# Side-chain replacements in a helical minibinder against a UPF0158 family protein

The starting design is an 85-residue minibinder that lays two helices against a UPF0158 family protein from Selenomonas sp. AE3005. All structures here are computed, and every statement about binding is inferred from them, not measured.

Target sequence: MKVNIQDLAEALSQSDMHQGYIDIASGRVIFLQDDLGEEEAMNHVFDIEDDWQHYLPLPNAVDAAEGEMMQRFTDSQRLEVRERLNGILQGTSPALKFRQQVKHLFLQQAWENFCLEQFKAMARDFCEENALEYEDA

Starting binder sequence: SEEKRRELKRRYRRKKIELFIAFLAAVREIREEAERNGTDPRPEVMKVYKEYLRKIREIYLDFIREMDEQLKREYEEARRRRRER

Computed backbone of the complex, before any changes:
């Protein structure tokens, strides 16, 4: 099977703090979300334990280190924007205020695109570290 | 420094893997005991699953905090160096 990098990156970006796993035979992705029903959660747990050698733990949105991404995005901006965003990142509640300021500055789409490229890079690194074939698209 | 951020990421990944292995070992043990006794393993497996979810969330929150603190230190160091030039 081949991992679709676009699909994996999108799943990782939406994963929040949930631990995920990929079945190396099928490419199926499972995230152990807090709000899963008990029956569904148990089915996933038993599937993984039954054949844990064929499941690889995935990174998630936490692994992307959002603060690092925010700093990299900020560093890529022109001086006026960069100074504003750096001031926010050094203050209180930096992640919340950063997201608010990005919207205020009409940079939301640029920020989302930047994040997706970071998640694509993370997905490629995961595949390479685990010898999984993938396609970029 | 970027090397320090990489070390935080490596430690975080190690903790996740160790917790996952311990979780699967606990599930396997519960299932084997239930099979020997002819009982339903699900209630006990659910308990260790919920504990695993709690622990992994704690590890995630610690990583986020440590990474953010490291990023702030790096910014202040870089700013201090620019002022000295």
């Amino acid at each position: 099977m081949k991992v679709n990098i676009q699909d994996l990156a999108e799943a990782l970006s939406q994963s929040d703090m949930h631990q995920g796993y990929i079945d190396i035979a099928s490419g199926r992705v499972i995230f152990l979300q807090d709000d899963l029903g008990e029956e569904e959660a148990m089915n996933h747990v038993f599937d993984i334990e039954d054949d844990w050698q064929h499941y690889l733990p995935l990174p998630n949105a936490v692994d992307a280190a959002e603060g690092e991404m925010m700093q990299r995005f900020t560093d890529s901006q022109r001086l006026e924007v960069r100074e504003r965003l750096n001031g926010i990142l050094q203050g209180t509640s930096p992640a919340l205020k950063f997201r608010q300021q990005v919207k205020h500055l009409f940079l939301q789409q640029a920020w989302e695109n930047f994040c997706l490229e970071q998640f694509k890079a993370m997905a490629r690194d995961f595949c390479e570290e685990n010898a999984l074939e993938y396609e970029d698209a | 420094s970027e090397e320090k951020r990489r070390e935080l990421k490596r430690r975080y990944r190690r903790k996740k893997i160790e917790l996952f292995i311990a979780f699967l070992a606990a599930v396997r043990e519960i299932r084997e005991e239930a099979e020997r006794n002819g009982t339903d393993p699900r209630p006990e497996v659910m308990k260790v699953y919920k504990e695993y979810l709690r622990k992994i969330r704690e590890i995630y929150l610690d990583f986020i905090r440590e990474m953010d603190e490291q990023l702030k230190r790096e910014y202040e160091e870089a700013r201090r160096r620019r002022r000295e030039r």

The binder's first helix forms salt bridges with target Glu49, Asp50, Asp63 and Glu68. Its second helix covers target Met42, Phe46, Met17 and Val62. Each variant is compared with the parent sequence, the best design so far. Replacements are always in the binder, and target residues are labeled as such.

## Isoleucine in place of Arg31, valine in place of Arg42

Both arginines rest on target Phe46, and Arg31 also forms salt bridges with target Glu49 and Asp50. Predicted binding is much weaker for this variant. Both new side chains still reach target Phe46, but the salt bridges disappear. That loss is a plausible cause, although the replacements are not separated.

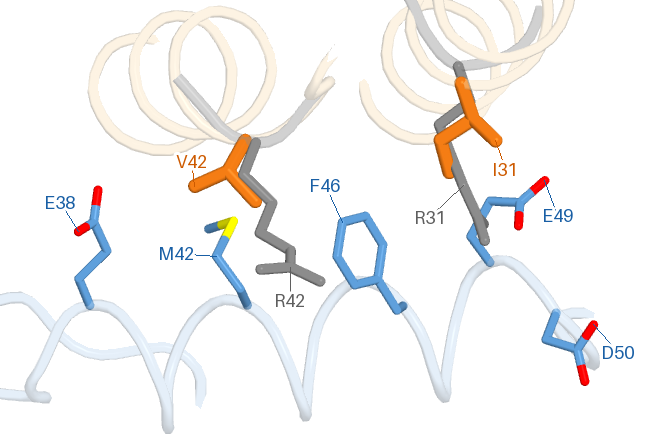
Ile31 and Val42 near target Met42, Phe46, Glu49 and Asp50, with old side chains gray, new ones orange and target residues blue. Each close-up shows one of several predicted models, with close polar atoms joined by dashes; a bond that most other predictions lack is treated as absent in the text.

## Phenylalanine in place of Met46

Met46 lies against target Glu38 and Met42. The variant is about as likely to bind as the parent sequence, by the model. The ring meets the same residues, suggesting that either nonpolar side chain serves.

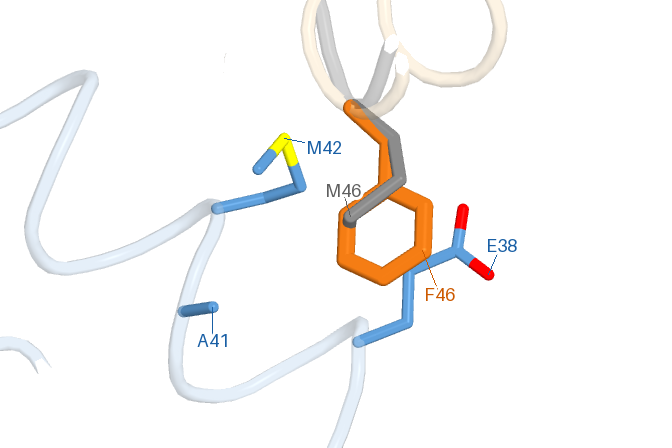
Phenylalanine in place of Met46, near target Glu38, Ala41 and Met42.

## Histidine in place of Tyr12

Tyr12 leans on target Asp63. Predicted binding is essentially unchanged. Histidine hydrogen-bonds to that aspartate, perhaps making up for the lost packing.

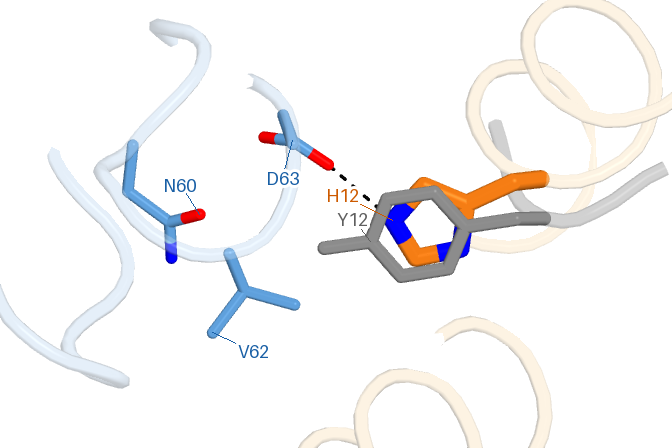
Histidine in place of Tyr12, near target Asn60, Val62 and Asp63.

## Glutamate in place of Tyr49

Tyr49 contacts target Leu32, Ala41 and Val45. The replacement is computed to be neutral. Glutamate only grazes the latter two, so the ring's packing appears dispensable despite its nonpolar surroundings.

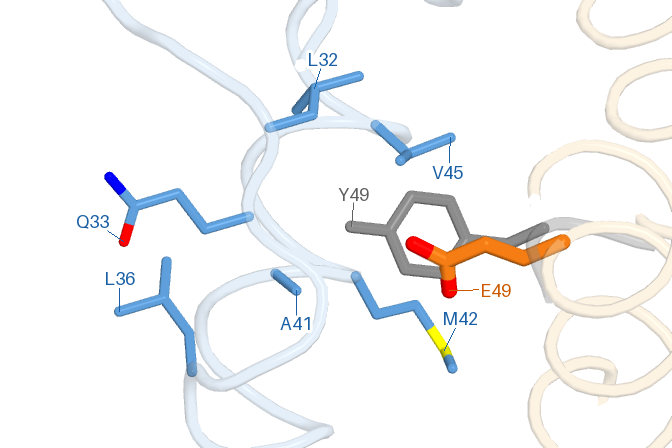
Glutamate in place of Tyr49, near target Leu32, Ala41 and Val45.

## Serine in place of Val45

Binder Val45 sits against target Met42 and Phe46. This variant is expected to be a stronger binder and becomes the parent sequence. Serine keeps contact with target Phe46, which binder Val27 now also reaches, while binder Tyr12 gains packing on target Val62 and a hydrogen bond to target Asp63. The smaller side chain may let the helices settle more favorably.

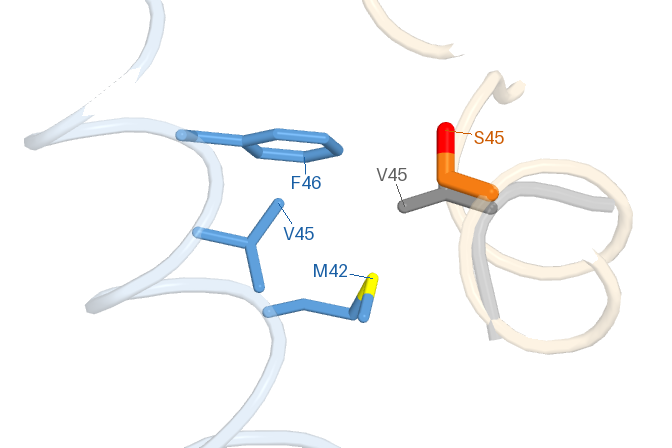
Serine in place of binder Val45, near target Met42, Val45 and Phe46.

## Phenylalanine in place of Met46, with Ser45 present

In the new parent sequence, Met46 still touches target Glu38 and Met42. The model finds little difference in binding. Phenylalanine additionally reaches target Gly37 and Ala41, so broader coverage here apparently brings no benefit.

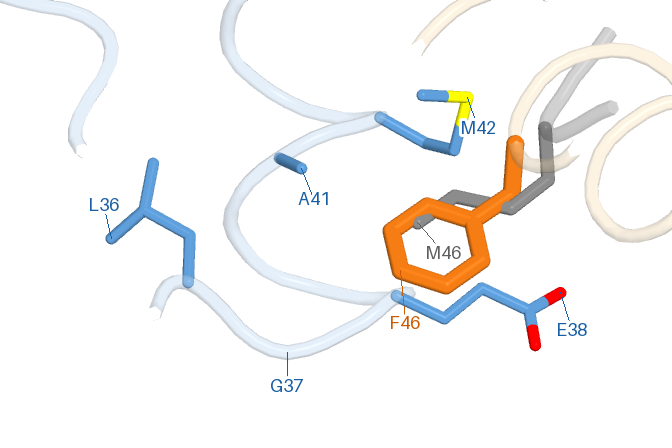
Phenylalanine in place of Met46, near target Gly37, Glu38, Ala41 and Met42.

## Glutamine in place of Tyr60

Tyr60 covers target Met17, Asn60 and Val62 and hydrogen-bonds to target Gln19 and Asn60. Predicted binding stays about level. Glutamine still touches target Met17 and Val62 and bonds to the methionine's backbone, which may be enough at this site.

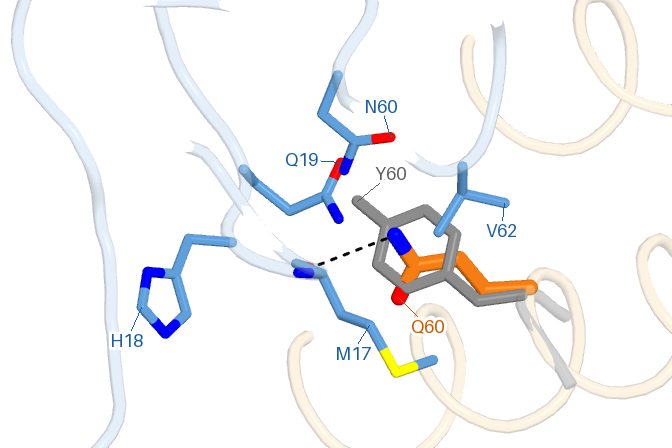
Glutamine in place of Tyr60, near target Met17, Gln19, Asn60 and Val62.

## Glutamate in place of Arg31

Besides its salt bridges to target Glu49 and Asp50, Arg31 rests on target Phe46 and hydrogen-bonds to its backbone. The replacement is computed to be strongly unfavorable. Glutamate retains the packing but puts negative charge beside both acids, probably turning attraction into repulsion.

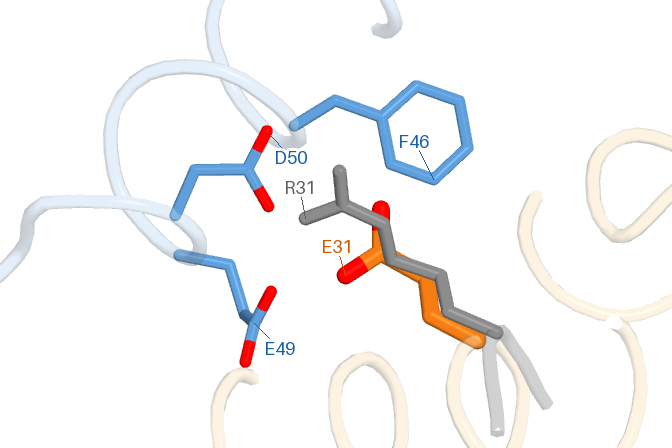
Glutamate in place of Arg31, near target Phe46, Glu49 and Asp50.

## Tyrosine in place of Leu71

Leu71 fits against target Gly67 and Glu68. By the model, the variant is far less likely to bind. Tyrosine hydrogen-bonds to target Glu68 but leaves the glycine, and binder Tyr12 and Lys16 lose their polar links to target Asp63. The ring may be too bulky for this close approach, shifting the neighboring interface.

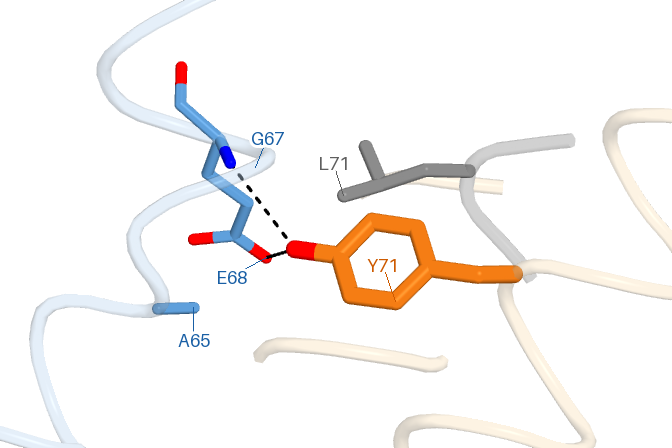
Tyrosine in place of Leu71, near target Ala65, Gly67 and Glu68.

## Asparagine in place of Arg28, tyrosine in place of Leu71

Arg28 forms a salt bridge with target Glu49, while Leu71 touches target Gly67 and Glu68. A much weaker binder is expected. Asparagine holds target Glu49 through a hydrogen bond, tyrosine meets only target Gly67, and the same links to target Asp63 are lost. Tyrosine alone could account for the outcome, leaving asparagine's effect unresolved.

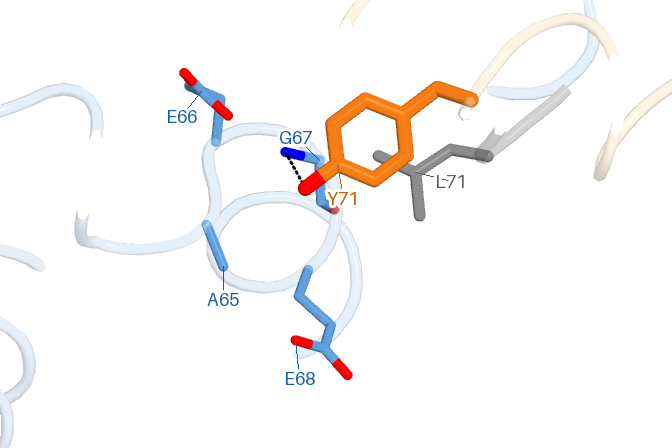
Tyrosine in place of Leu71, near target Glu66, Gly67 and Glu68.

## Tyrosine in place of Phe23, tryptophan in place of Arg42

Phe23 contacts target Val45, and Arg42 lies on target Met42 and Phe46 while hydrogen-bonding to target Asn43. Predicted binding is weaker. Tyrosine keeps its partner, and tryptophan adds target Glu39 but gives up the hydrogen bond. Binder Phe20 and Leu24 lose contact with target Ile48 and Trp52, respectively. Either enlarged side chain could be disturbing the fit.

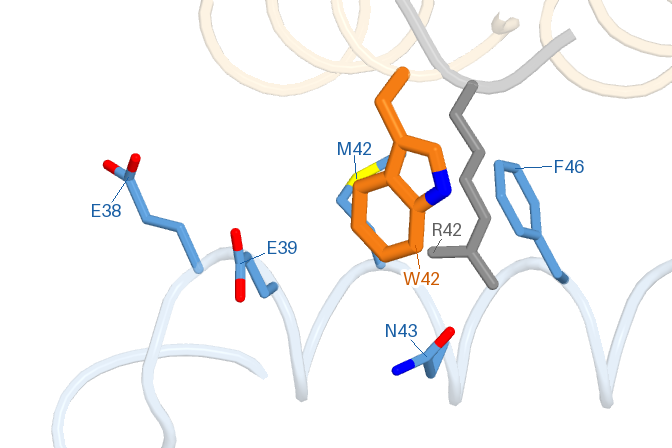
Tryptophan in place of Arg42, near target Glu39, Met42, Asn43 and Phe46.

## Phenylalanine in place of Met46, asparagine in place of Tyr60

Met46 touches target Glu38 and Met42, and Tyr60 spans target Met17, Gln19, Asn60 and Val62. Together the replacements are computed to have little effect. Phenylalanine again extends to target Gly37 and Ala41, while asparagine touches target Val62 and bonds to the backbone of target Met17. Both positions seem permissive.

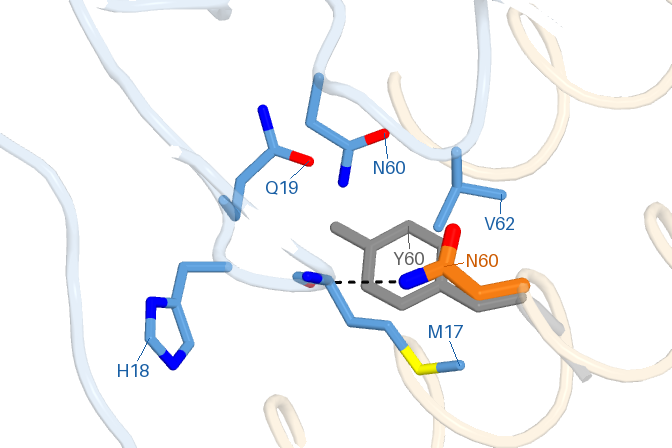
Asparagine in place of Tyr60, near target Met17, Gln19, Asn60 and Val62.

## Tryptophan in place of Arg31, lysine in place of Ile64

Arg31 engages target Phe46, Glu49 and Asp50, and Ile64 rests on target Val62. The pair is computed to be highly unfavorable. Tryptophan keeps only the packing on target Phe46, and lysine finds no stable partner. Lost charge pairing fits the earlier Arg31 results, although lysine may also contribute.

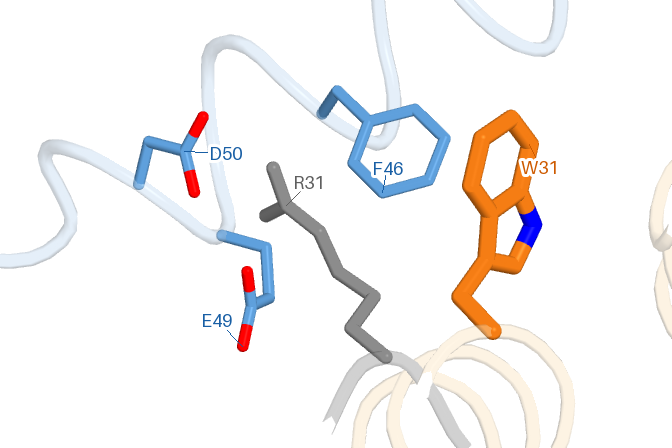
Tryptophan in place of Arg31, near target Phe46, Glu49 and Asp50.

## Alanine in place of Lys50

Lys50 only brushes target Glu38 in the parent sequence. The expected strength of binding hardly changes. Alanine makes no lasting target contact, suggesting that the lysine adds little.

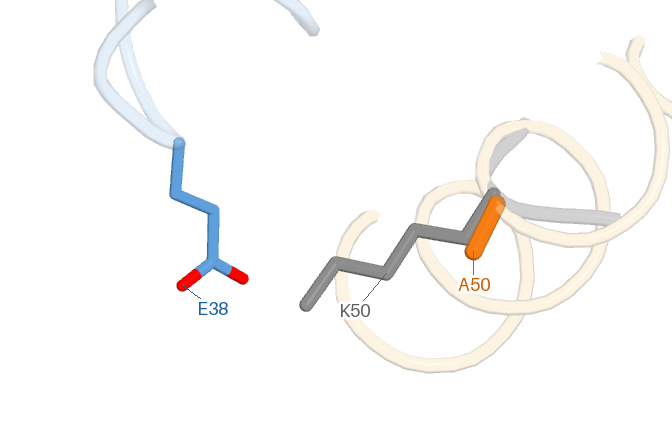
Alanine in place of Lys50, near target Glu38.

## Asparagine in place of Phe20, phenylalanine in place of Arg42

Phe20 lies against target Tyr21 and Ile48, and Arg42 contacts target Met42, Asn43 and Phe46. The variant is more likely to bind, by the model, so both replacements join Ser45 in the parent sequence. Asparagine hydrogen-bonds to target Gln19, and phenylalanine covers target Glu38, Glu39 and Met42. Binder Arg28 also gains contact with target Trp52 and a hydrogen bond to the backbone of target Glu49. The new polar bonds or the ring's fit could help, but neither replacement is tested alone.

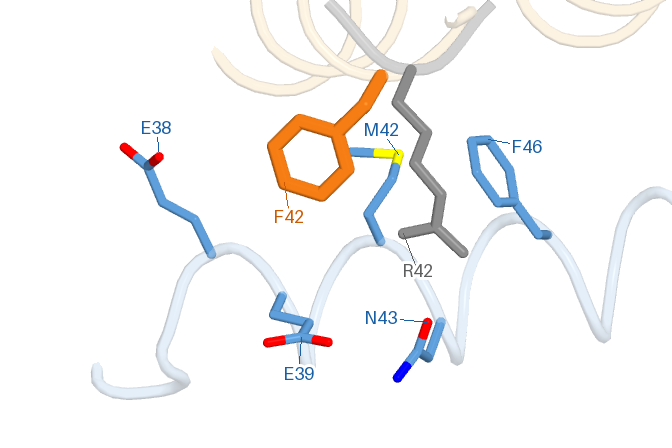
Phenylalanine in place of Arg42, near target Glu38, Glu39, Met42 and Phe46.

## Alanine in place of Tyr60

Tyr60 now touches target Met17 and Val62 and hydrogen-bonds to target Asn60. Predicted binding is comparable to that of the parent sequence. Alanine still reaches both nonpolar residues, and binder Tyr12 takes up a hydrogen bond to target Asn60. The ring again appears unnecessary.

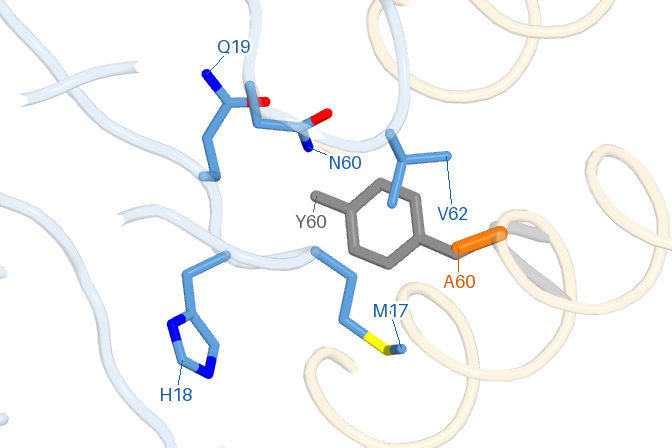
Alanine in place of Tyr60, near target Met17, Asn60 and Val62.

## Glutamate in place of Ile64

Ile64 sits on target Val62. The model predicts weaker binding. Glutamate still touches the valine, but binder Tyr12 loses its hold on target Val62 and Asp63. A carboxylate probably suits this nonpolar contact poorly, particularly with a target aspartate nearby.

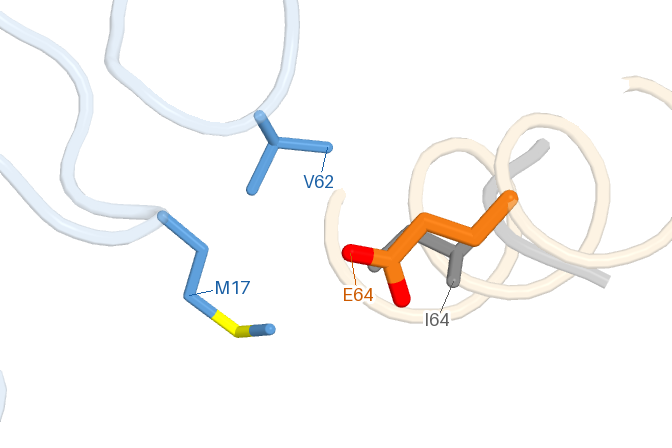
Glutamate in place of Ile64, near target Met17 and Val62.

## The resulting design and the target's preferences

The best design carries asparagine in place of Phe20, phenylalanine in place of Arg42 and serine in place of Val45. Its interface is modelled with confidence, and its predicted binding is much stronger than that of the starting design.

Final binder sequence: SEEKRRELKRRYRRKKIELNIAFLAAVREIREEAERNGTDPFPESMKVYKEYLRKIREIYLDFIREMDEQLKREYEEARRRRRER

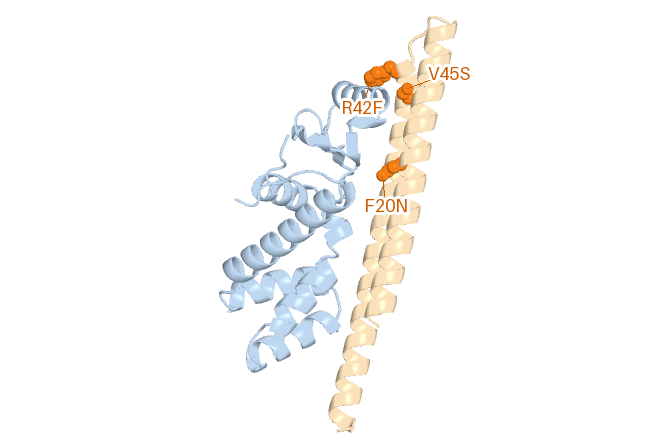
The final complex, with the target pale blue, the binder pale orange and side chains that differ from the start as orange spheres.

The predictions favor a binder that meets this target's acidic residues with positive charge. The clearest case is Arg31, beside target Glu49 and Asp50, since every variant lacking it is computed to be far weaker. Binder Arg5, Lys9, Lys16 and Arg28 form further salt bridges, though none is tested alone.

The model also prefers nonpolar, aliphatic side chains at two sites: Ile64 on target Val62, and Leu71 against target Gly67 and Glu68. A small serine is favored at binder position 45, near target Met42 and Phe46. Asn20 beside target Gln19 and Phe42 on target Met42 are supported only as a pair. Binder positions 12, 46, 49, 50 and 60 tolerate the replacements tried, so extra contacts need not mean stronger predicted binding. The predictions argue against losing or reversing the charge at position 31, adding charge at position 64, and placing a bulky tyrosine at position 71.